# Side-chain replacements in a nanobody against a Halomonas DUF6683 protein

An aspartate on a loop between helices offers a negative charge at a binding site otherwise rich in helical and hydrophobic residues. It belongs to the target, a DUF6683 family protein from Halomonas desiderata, and the binder is a nanobody. All structures and binding outcomes here are computer predictions, with nothing measured.

Target sequence: MASQFDELLRYNQMDPTDLADALTAYTVVMWLVANDRLDGQSDPARLKAVSEQIGPQFRAAPELRSLSPEQRAAEYERVAAMSLYGIAAYTAFEQKGDRSAKAELQAAAQESMQRVGWDLAALDITHRGFKPRR

Starting nanobody: QVQLQESGGGLVQAGDSLRLSCTTSGSVFRLLEVGWFRQAPGEEREFGASITASGRTNYADSVKGRFTISRDNAKNTVYLQMNSLKAEDTAVYYCAARFNISINGGGEYPYWGQGTQVTVSS

Backbone model:
């Protein structure tokens, strides 16, 4: 599971030893799931801008800076598992046309991010990162 | 690492059908978009068809209606069904793959097979 996520991060020129990059990728995946954009429908330049906006915020977060190496590894594994599950479930439900299951997944993605202060349905992506939707 | 292997090429007559397969070696198949490209002698490699991780398809105009791309996640395989083949379909056919999610990537296909020859005689 983590090795698949490592390859996804490397493909995206992100560092699989960097928890901030892992959290950044996870946040983008959840936004794409919640907004029905996972299947390549978003502008890559805008997603890069989001990554550049939020990566430093994760890296500077006191909660993350205080983690031990063991806690960082555990958090990385959790984030990898949740990201890969979101991708796999979304693509399977989309392939089957299971709109009900997809909607439940989307609601779960929204809820998980709201707990840490991100209202994914209220955010658009721009060439400067996330911005509030009107 | 993602490795791709094409199979199913060969010599056929105009009007015949042929099915190509692209099998991946690795656990990330469900995260991949796979495309088929082709290169005729003396020509540049050109896009033929692609299929996303969720199964959305895209076709070049030159093959639309004659070729069908599909995927079987249980077998880690993408197929290209080629019907009503013409002499101009003669080419080396390559499968290529990339992750369905591009955050910092350039959108290029980093993984390529070695190619399989399709020859259509008139």
């Amino acid at each position: 599971m983590a090795s698949q996520f490592d390859e996804l991060l490397r493909y995206n020129q992100m560092d699989p030893t960097d928890l901030a990059d892992a959290l950044t990728a996870y946040t983008v995946v959840m936004w794409l799931v919640a907004n029905d954009r996972l299947d390549g429908q978003s502008d890559p330049a805008r997603l890069k801008a989001v990554s550049e906006q939020i990566g430093p915020q994760f890296r500077a977060a006191p909660e993350l800076r205080s983690l031990s190496p063991e806690q960082r590894a555990a958090e990385y594994e959790r984030v990898a598992a949740m990201s890969l599950y979101g991708i796999a479930a979304y693509t399977a439900f989309e392939q089957k046309g299971d709109r009900s299951a997809k909607a439940e997944l989307q609601a779960a993605a929204q809820e998980s991010m709201q707990r840490v202060g991100w209202d994914l349905a209220a955010l658009d992506i721009t060439h400067r990162g996330f911005k509030p939707r009107r | 690492q993602v490795q791709l292997q094409e199979s199913g090429g060969g010599l056929v007559q105009a009007g015949d059908s042929l099915r190509l397969s692209c099998t991946t070696s690795g656990s990330v198949f469900r995260l991949l978009e796979v495309g088929w490209f082709r290169q005729a002698p003396g020509e540049e490699r050109e896009f033929g068809a692609s299929i996303t991780a969720s199964g959305r398809t895209n076709y070049a105009d030159s093959v639309k209606g004659r070729f069908t791309i599909s995927r079987d996640n249980a077998k880690n395989t993408v197929y290209l069904q080629m019907n009503s083949l013409k002499a101009e379909d003669t080419a080396v056919y390559y499968c290529a793959a990339r992750f369905n999610i591009s955050i910092n990537g350039g959108g290029e296909y980093p993984y390529w097979g070695q190619g399989t020859q399709v020859t259509v005689s008139s």

Numbering is sequential along each chain. The aspartate is target Asp39, contacted by the binder's CDR2 and CDR3 loops. CDR3 also reaches target Tyr11 and Asn12, while CDR1 lies against target Gln4, Leu84 and Ile87. Each variant is built on the current lead, initially the starting nanobody, and all replacements are in the binder.

## p.Ser27Gly and p.Ser54Arg

The p.Ser27Gly, p.Ser54Arg variant is predicted to bind far more weakly than the current lead. In the lead, CDR1 Ser27 touches target Gln4, and CDR2 Ser54 hydrogen-bonds to target Asp39 beside Thr91 and Glu94. Arginine may be too long here despite the acidic neighbors, but the variant has no reliable pose to check. Neither replacement is kept.

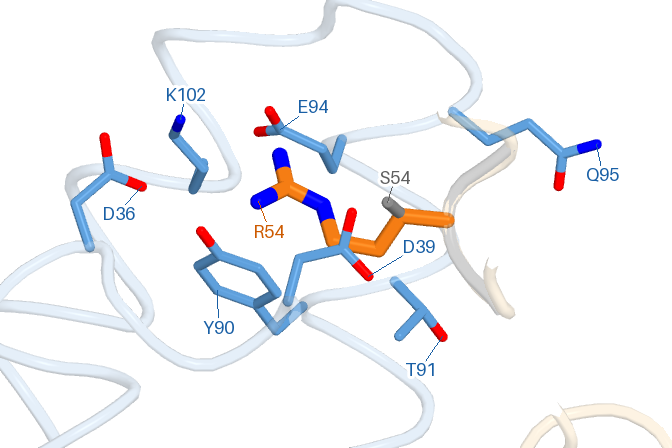
The p.Ser54Arg variant laid onto the earlier pose near target Asp39, Thr91 and Glu94, with the old side chain gray, the new one orange and target residues blue. The close-ups each come from a single predicted structure, whose polar contacts are dashed; the text goes by what most predictions agree on, which may be fewer bonds.

## p.Leu31Met and p.Asn100Ile

Applied to the current lead, p.Leu31Met with p.Asn100Ile favors predicted binding. In CDR1, flexible Met31 retains leucine's contacts with target Leu84 and Ile87 and also reaches Gln4. In CDR3, Ile100 trades a hydrogen bond to target Asp39 for glancing contact around Leu38 and Ile87.

Binder Arg56 loses its salt bridge to target Asp39, but the Ser54 backbone now bonds there, and binder Ile101 meets target Leu32. Broader nonpolar contact may explain the gain. Both replacements enter the lead.

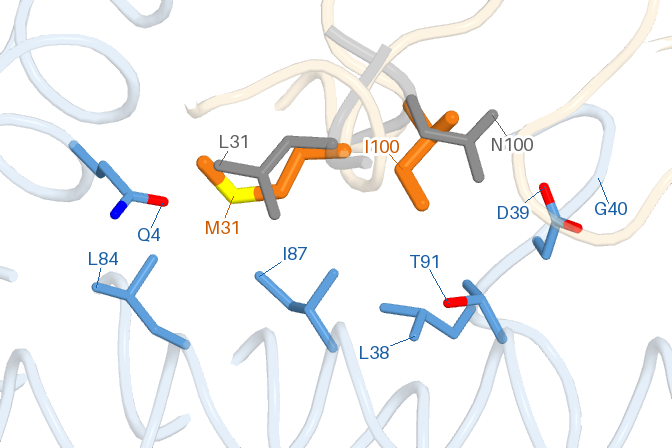
p.Leu31Met and p.Asn100Ile with target Gln4, Leu38, Asp39, Leu84 and Ile87.

## p.Arg98Thr and p.Phe99Asn

In terms of predicted binding, p.Arg98Thr with p.Phe99Asn is a large step backward. In the lead's CDR3, Arg98 only grazes target Tyr11, whereas Phe99 rests against Glu7, Leu8 and Tyr11. Losing that ring is a plausible cause, though no dependable pose emerges. The lead stands.

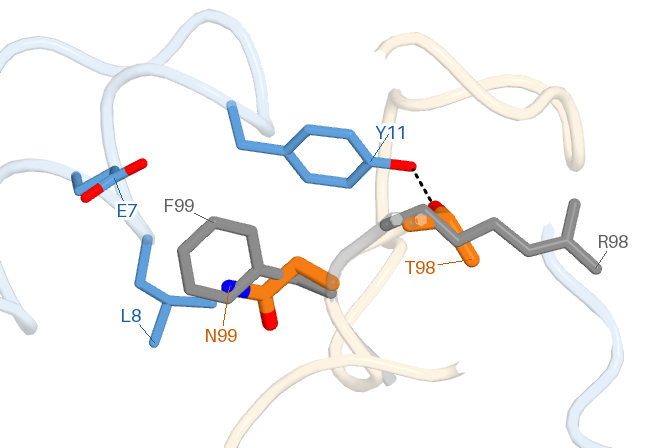
p.Arg98Thr and p.Phe99Asn beside target Glu7, Leu8 and Tyr11.

## p.Asn104Glu and p.Glu108Val

With p.Asn104Glu and p.Glu108Val, both in CDR3, computed affinity is much lower than the lead's. The backbone hydrogen bond from Asn104 to target Asn12 gives way to a faint contact between Glu104 and target Gln13. Val108 loses glutamate's slight touch on target Tyr11, and binder Ile103 leaves target Val28, suggesting a less well seated loop. The pair is dropped.

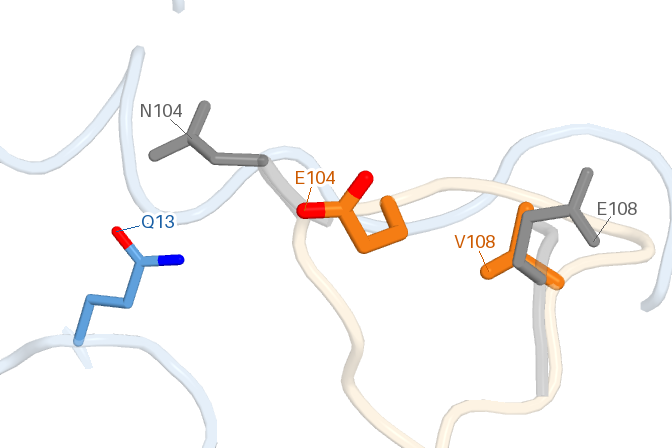
p.Asn104Glu and p.Glu108Val near target Gln13, with the old binder laid onto the new pose.

## p.Ala53Phe and p.Tyr111Val

Predicted binding of the p.Ala53Phe, p.Tyr111Val variant is weaker than the lead's. CDR2 Phe53 keeps alanine's contact with target Thr91, but the backbones of binder residues 53 and 54 stop bonding to target Asp39, although Arg56 regains its salt bridge. The ring may push the loop out of position. CDR3 residue 111 makes no lasting contact in either form. Neither is retained.

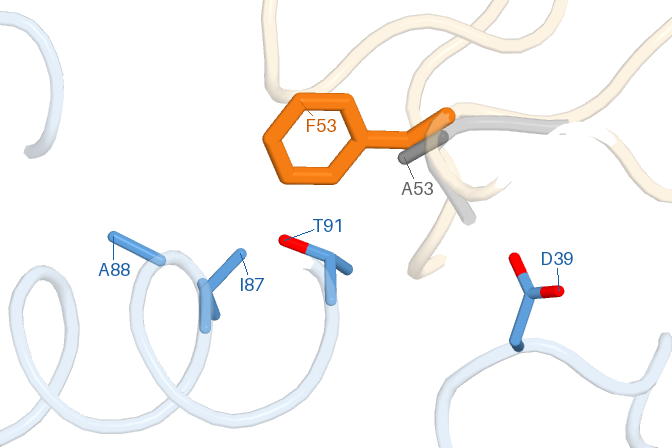
p.Ala53Phe with target Asp39, Ile87 and Thr91.

## p.Ala53Leu and p.Asn104Asp

Introducing p.Ala53Leu and p.Asn104Asp strongly disfavors modelled binding, and the binder cannot be placed with confidence. In the lead, these positions make backbone hydrogen bonds to target Asp39 and Asn12, respectively. Added bulk at the first or added charge at the second could upset them. The lead is unchanged.

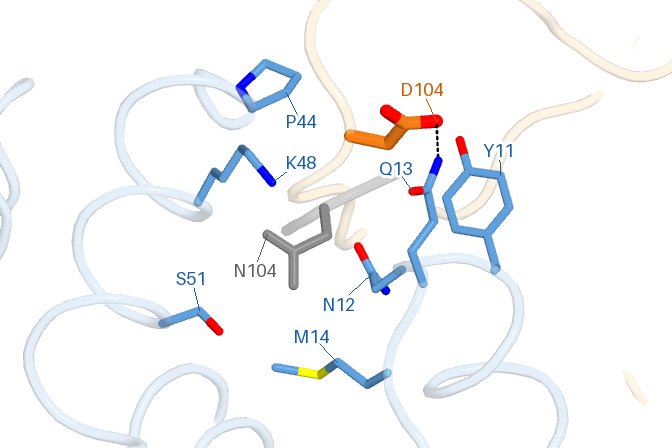
p.Asn104Asp near target Asn12, Gln13 and Lys48.

## p.Val28Pro and p.Gly106Tyr

The pair p.Val28Pro and p.Gly106Tyr is a major setback for predicted binding. CDR3 Tyr106 hydrogen-bonds to target Gln13, where glycine only brushed target Tyr11. CDR1 Pro28 still touches target Gln4, as valine did, but binder Ser27 and Met31 no longer do. Proline's rigidity may reshape CDR1, or CDR3 may need glycine's freedom. Both are discarded.

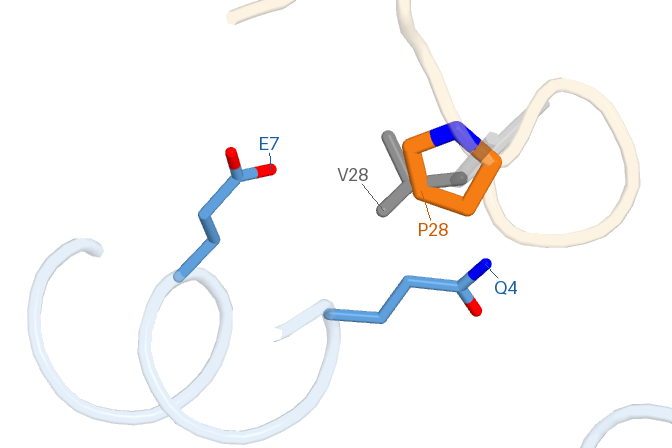
p.Val28Pro beside target Gln4 and Glu7.

## p.Phe99Tyr and p.Ile100Asn

For p.Phe99Tyr with p.Ile100Asn, expected affinity is lower than the lead's. Tyr99 holds target Leu8 and Tyr11 but loses Glu7. Asn100 restores its hydrogen bond to target Asp39, and the Arg56 salt bridge returns, while the Ser54 backbone bond disappears. More side-chain bonding to this aspartate apparently does not guarantee a better interface. The lead keeps Phe99 and Ile100.

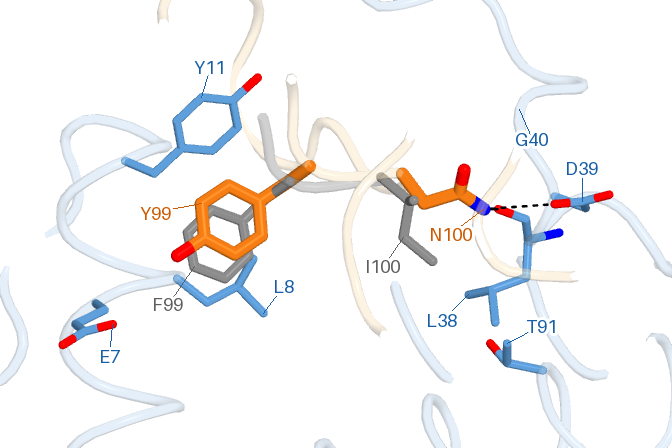
p.Phe99Tyr and p.Ile100Asn with target Glu7, Leu8, Tyr11 and Asp39.

## p.Ser54His and p.Ile103Lys

The variant carrying p.Ser54His and p.Ile103Lys is predicted to bind much more weakly, with no trustworthy pose. In the lead, CDR3 Ile103 nestles among target Met14, Ala25 and Val28, nonpolar surroundings likely to penalize lysine's charge. Histidine may also crowd the place where Ser54 bonds to target Asp39. Neither goes forward.

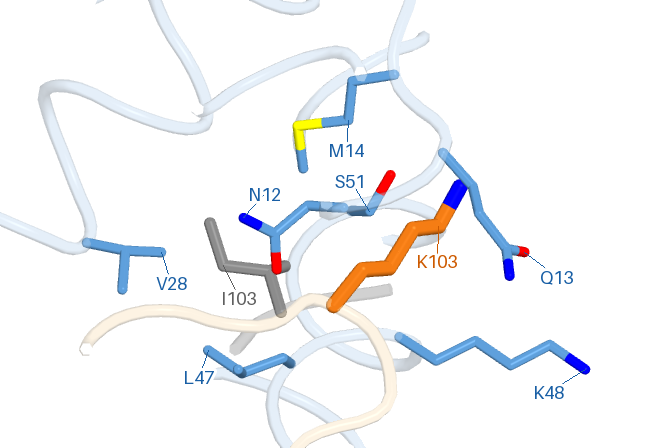
p.Ile103Lys among target Asn12, Met14, Val28 and Leu47.

## p.Ala53Met and p.Gly55Gln

Together, p.Ala53Met and p.Gly55Gln in CDR2 disfavor predicted binding. Met53 adds target Ile87 to alanine's Thr91 contact, and Gln55 reaches target Gln95, where glycine had no steady partner. Yet binder residues 53 and 54 lose their backbone bonds to target Asp39, as with Phe53, and the extra packing seems not to compensate. The lead stays.

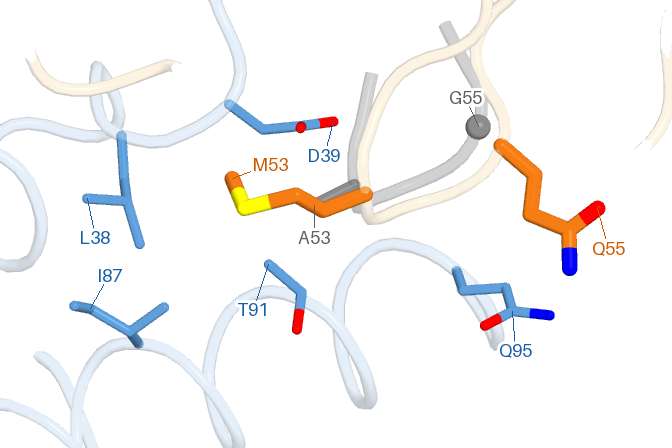
p.Ala53Met and p.Gly55Gln with target Asp39, Ile87, Thr91 and Gln95.

## p.Ser54Gly and p.Tyr111Gln

In predicted binding, p.Ser54Gly with p.Tyr111Gln is neither a gain nor a loss. Gly54 gives up serine's packing and side-chain bond to target Asp39, but keeps the backbone bond and adds one to the backbone of target Gln95. Small size may matter more here than the hydroxyl. Residue 111 again lacks a steady partner, and the lead is retained.

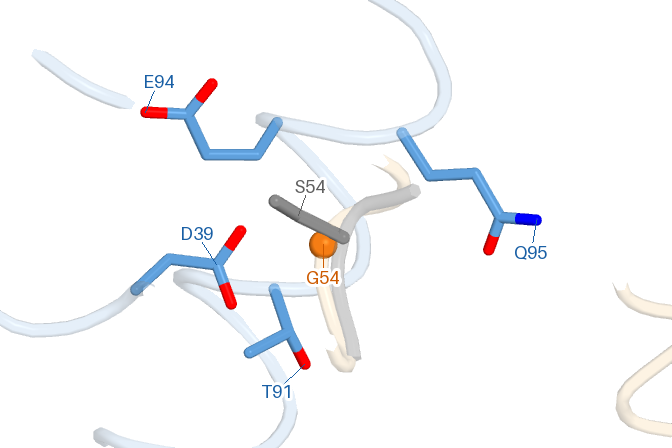
p.Ser54Gly beside target Asp39, Thr91, Glu94 and Gln95.

## p.Ser27Asn and p.Pro110Gly

With p.Ser27Asn and p.Pro110Gly, computed affinity is higher than the lead's. Asn27 touches target Gln4 much as serine did. In CDR3, Pro110's packing against target Tyr11 becomes a backbone hydrogen bond from Gly110. Binder Ile100, Ser102 and Ile103 also gain contact with target Leu38, Pro44 and Leu8, respectively, so a more flexible loop may settle closer. Both replacements join the lead.

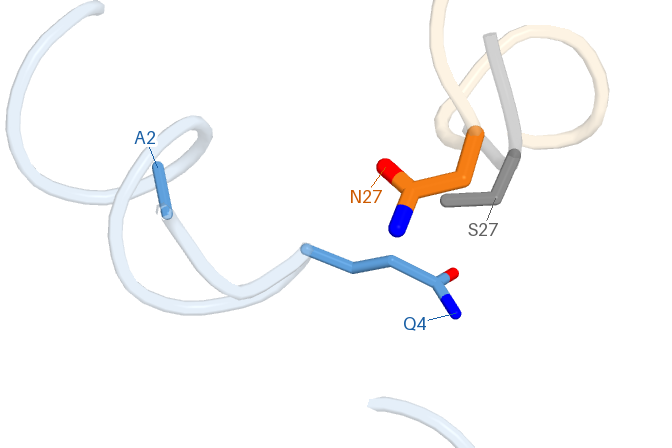
p.Ser27Asn near target Ala2 and Gln4.

## p.Ser102Thr and p.Ile103Ala

Binding of the p.Ser102Thr, p.Ile103Ala variant is modelled as far weaker than the lead's. Thr102 only skims target Pro44, against which serine packed. Ala103 keeps the backbone bond to target Asn12 but loses Leu8, Met14, Ala25 and Val28, probably leaving a hydrophobic pocket unfilled. Binder Asn104 also loses its bond to target Asn12. The pair is set aside.

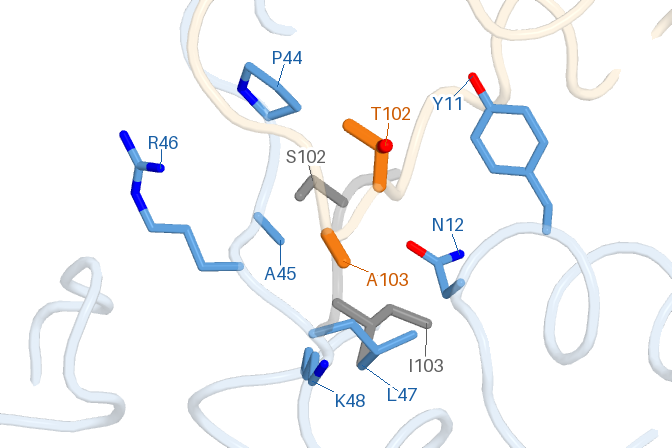
p.Ser102Thr and p.Ile103Ala near target Asn12, Pro44 and Lys48, with the old binder laid onto the new pose.

## p.Met31His and p.Phe99His

Applied to the current lead, p.Met31His with p.Phe99His favors predicted binding. His31 keeps target Gln4 but releases Leu84 and Ile87, and His99 keeps target Leu8 and Tyr11 but releases Glu7. Elsewhere, the binder's Asn27 backbone bonds to target Gln4, and binder Ile101 exchanges target Leu32 for Val29. These contacts do not clearly explain the gain. Both histidines are carried forward.

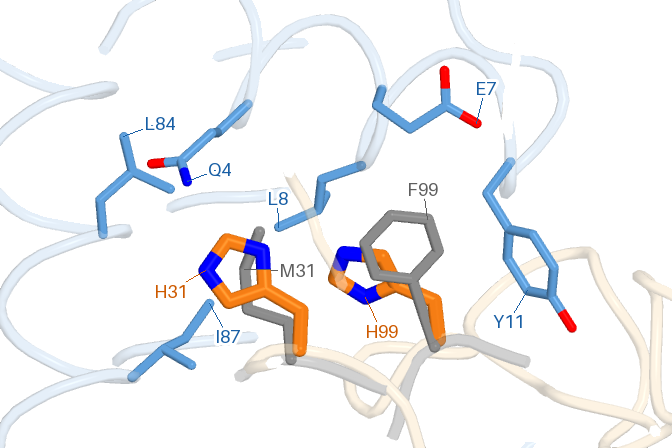
p.Met31His and p.Phe99His with target Gln4, Leu8, Tyr11, Leu84 and Ile87.

## p.Asn27Ser and p.Asn104Asp

For predicted binding, p.Asn27Ser with p.Asn104Asp is a step backward. Ser27 holds target Gln4 but lacks asparagine's hydrogen bond to target Ser3. Asp104 keeps its own backbone bond to target Asn12 but loses the bond to that residue's backbone, plausibly because a carboxylate cannot donate a hydrogen as an amide can. The lead's Arg56 salt bridge is also lost. Both asparagines stay.

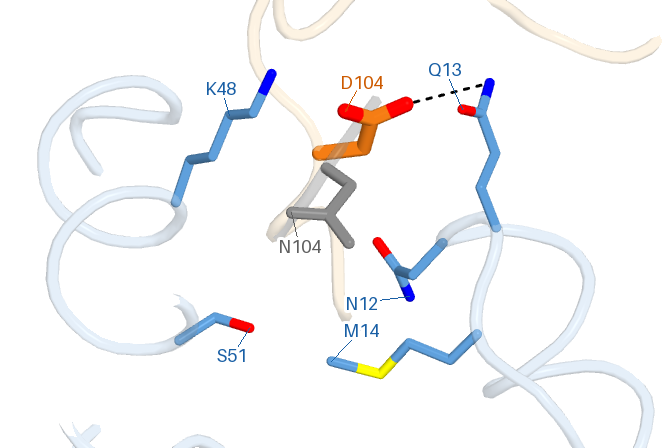
p.Asn104Asp beside target Asn12, Gln13 and Met14.

## p.His31Ser and p.Ile100Lys

With p.His31Ser and p.Ile100Lys, expected affinity is far lower, and no credible pose is found. In the lead, His31 lies against target Gln4, and Ile100 against target Leu38 and Asp39. Serine may be too short, or lysine's charge too confined despite the nearby aspartate. Neither is adopted.

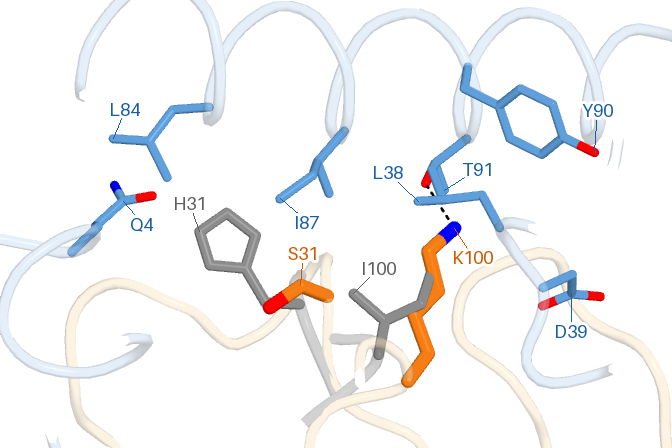
p.His31Ser and p.Ile100Lys near target Gln4, Leu38 and Asp39.

## What this target wants from a binder

The best design carries p.Ser27Asn, p.Leu31His, p.Phe99His, p.Asn100Ile and p.Pro110Gly. It has a confidently modelled interface and is predicted to bind far better than the starting nanobody.

Final nanobody: QVQLQESGGGLVQAGDSLRLSCTTSGNVFRHLEVGWFRQAPGEEREFGASITASGRTNYADSVKGRFTISRDNAKNTVYLQMNSLKAEDTAVYYCAARHIISINGGGEYGYWGQGTQVTVSS

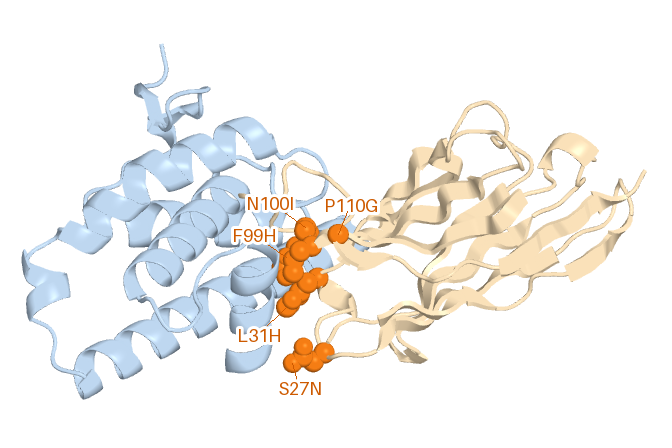
The whole final complex, with the target pale blue, the binder pale orange and side chains that differ from the start as orange spheres.

Because replacements come in pairs, preferences at single positions are inferences. In CDR3, the predictions favor hydrophobic side chains at 100, 101 and 103, with Ile103 set among target Met14, Ala25, Val28 and Leu47. They also favor neutral Asn104 bonding to target Asn12, a histidine or phenylalanine ring at 99 against target Leu8 and Tyr11, and Gly110 bonding to that tyrosine.

Around target Asp39, they favor a compact CDR2, with alanine at 53 and serine or glycine at 54 allowing backbone hydrogen bonds. In CDR1, they favor Asn27, Val28 and His31 against target Gln4.

The changes to avoid, going by the variants predicted to bind worse, are bulk at 53 or 54, lysine at 100, lysine or alanine at 103, an acid at 104, and loss of the ring at 99.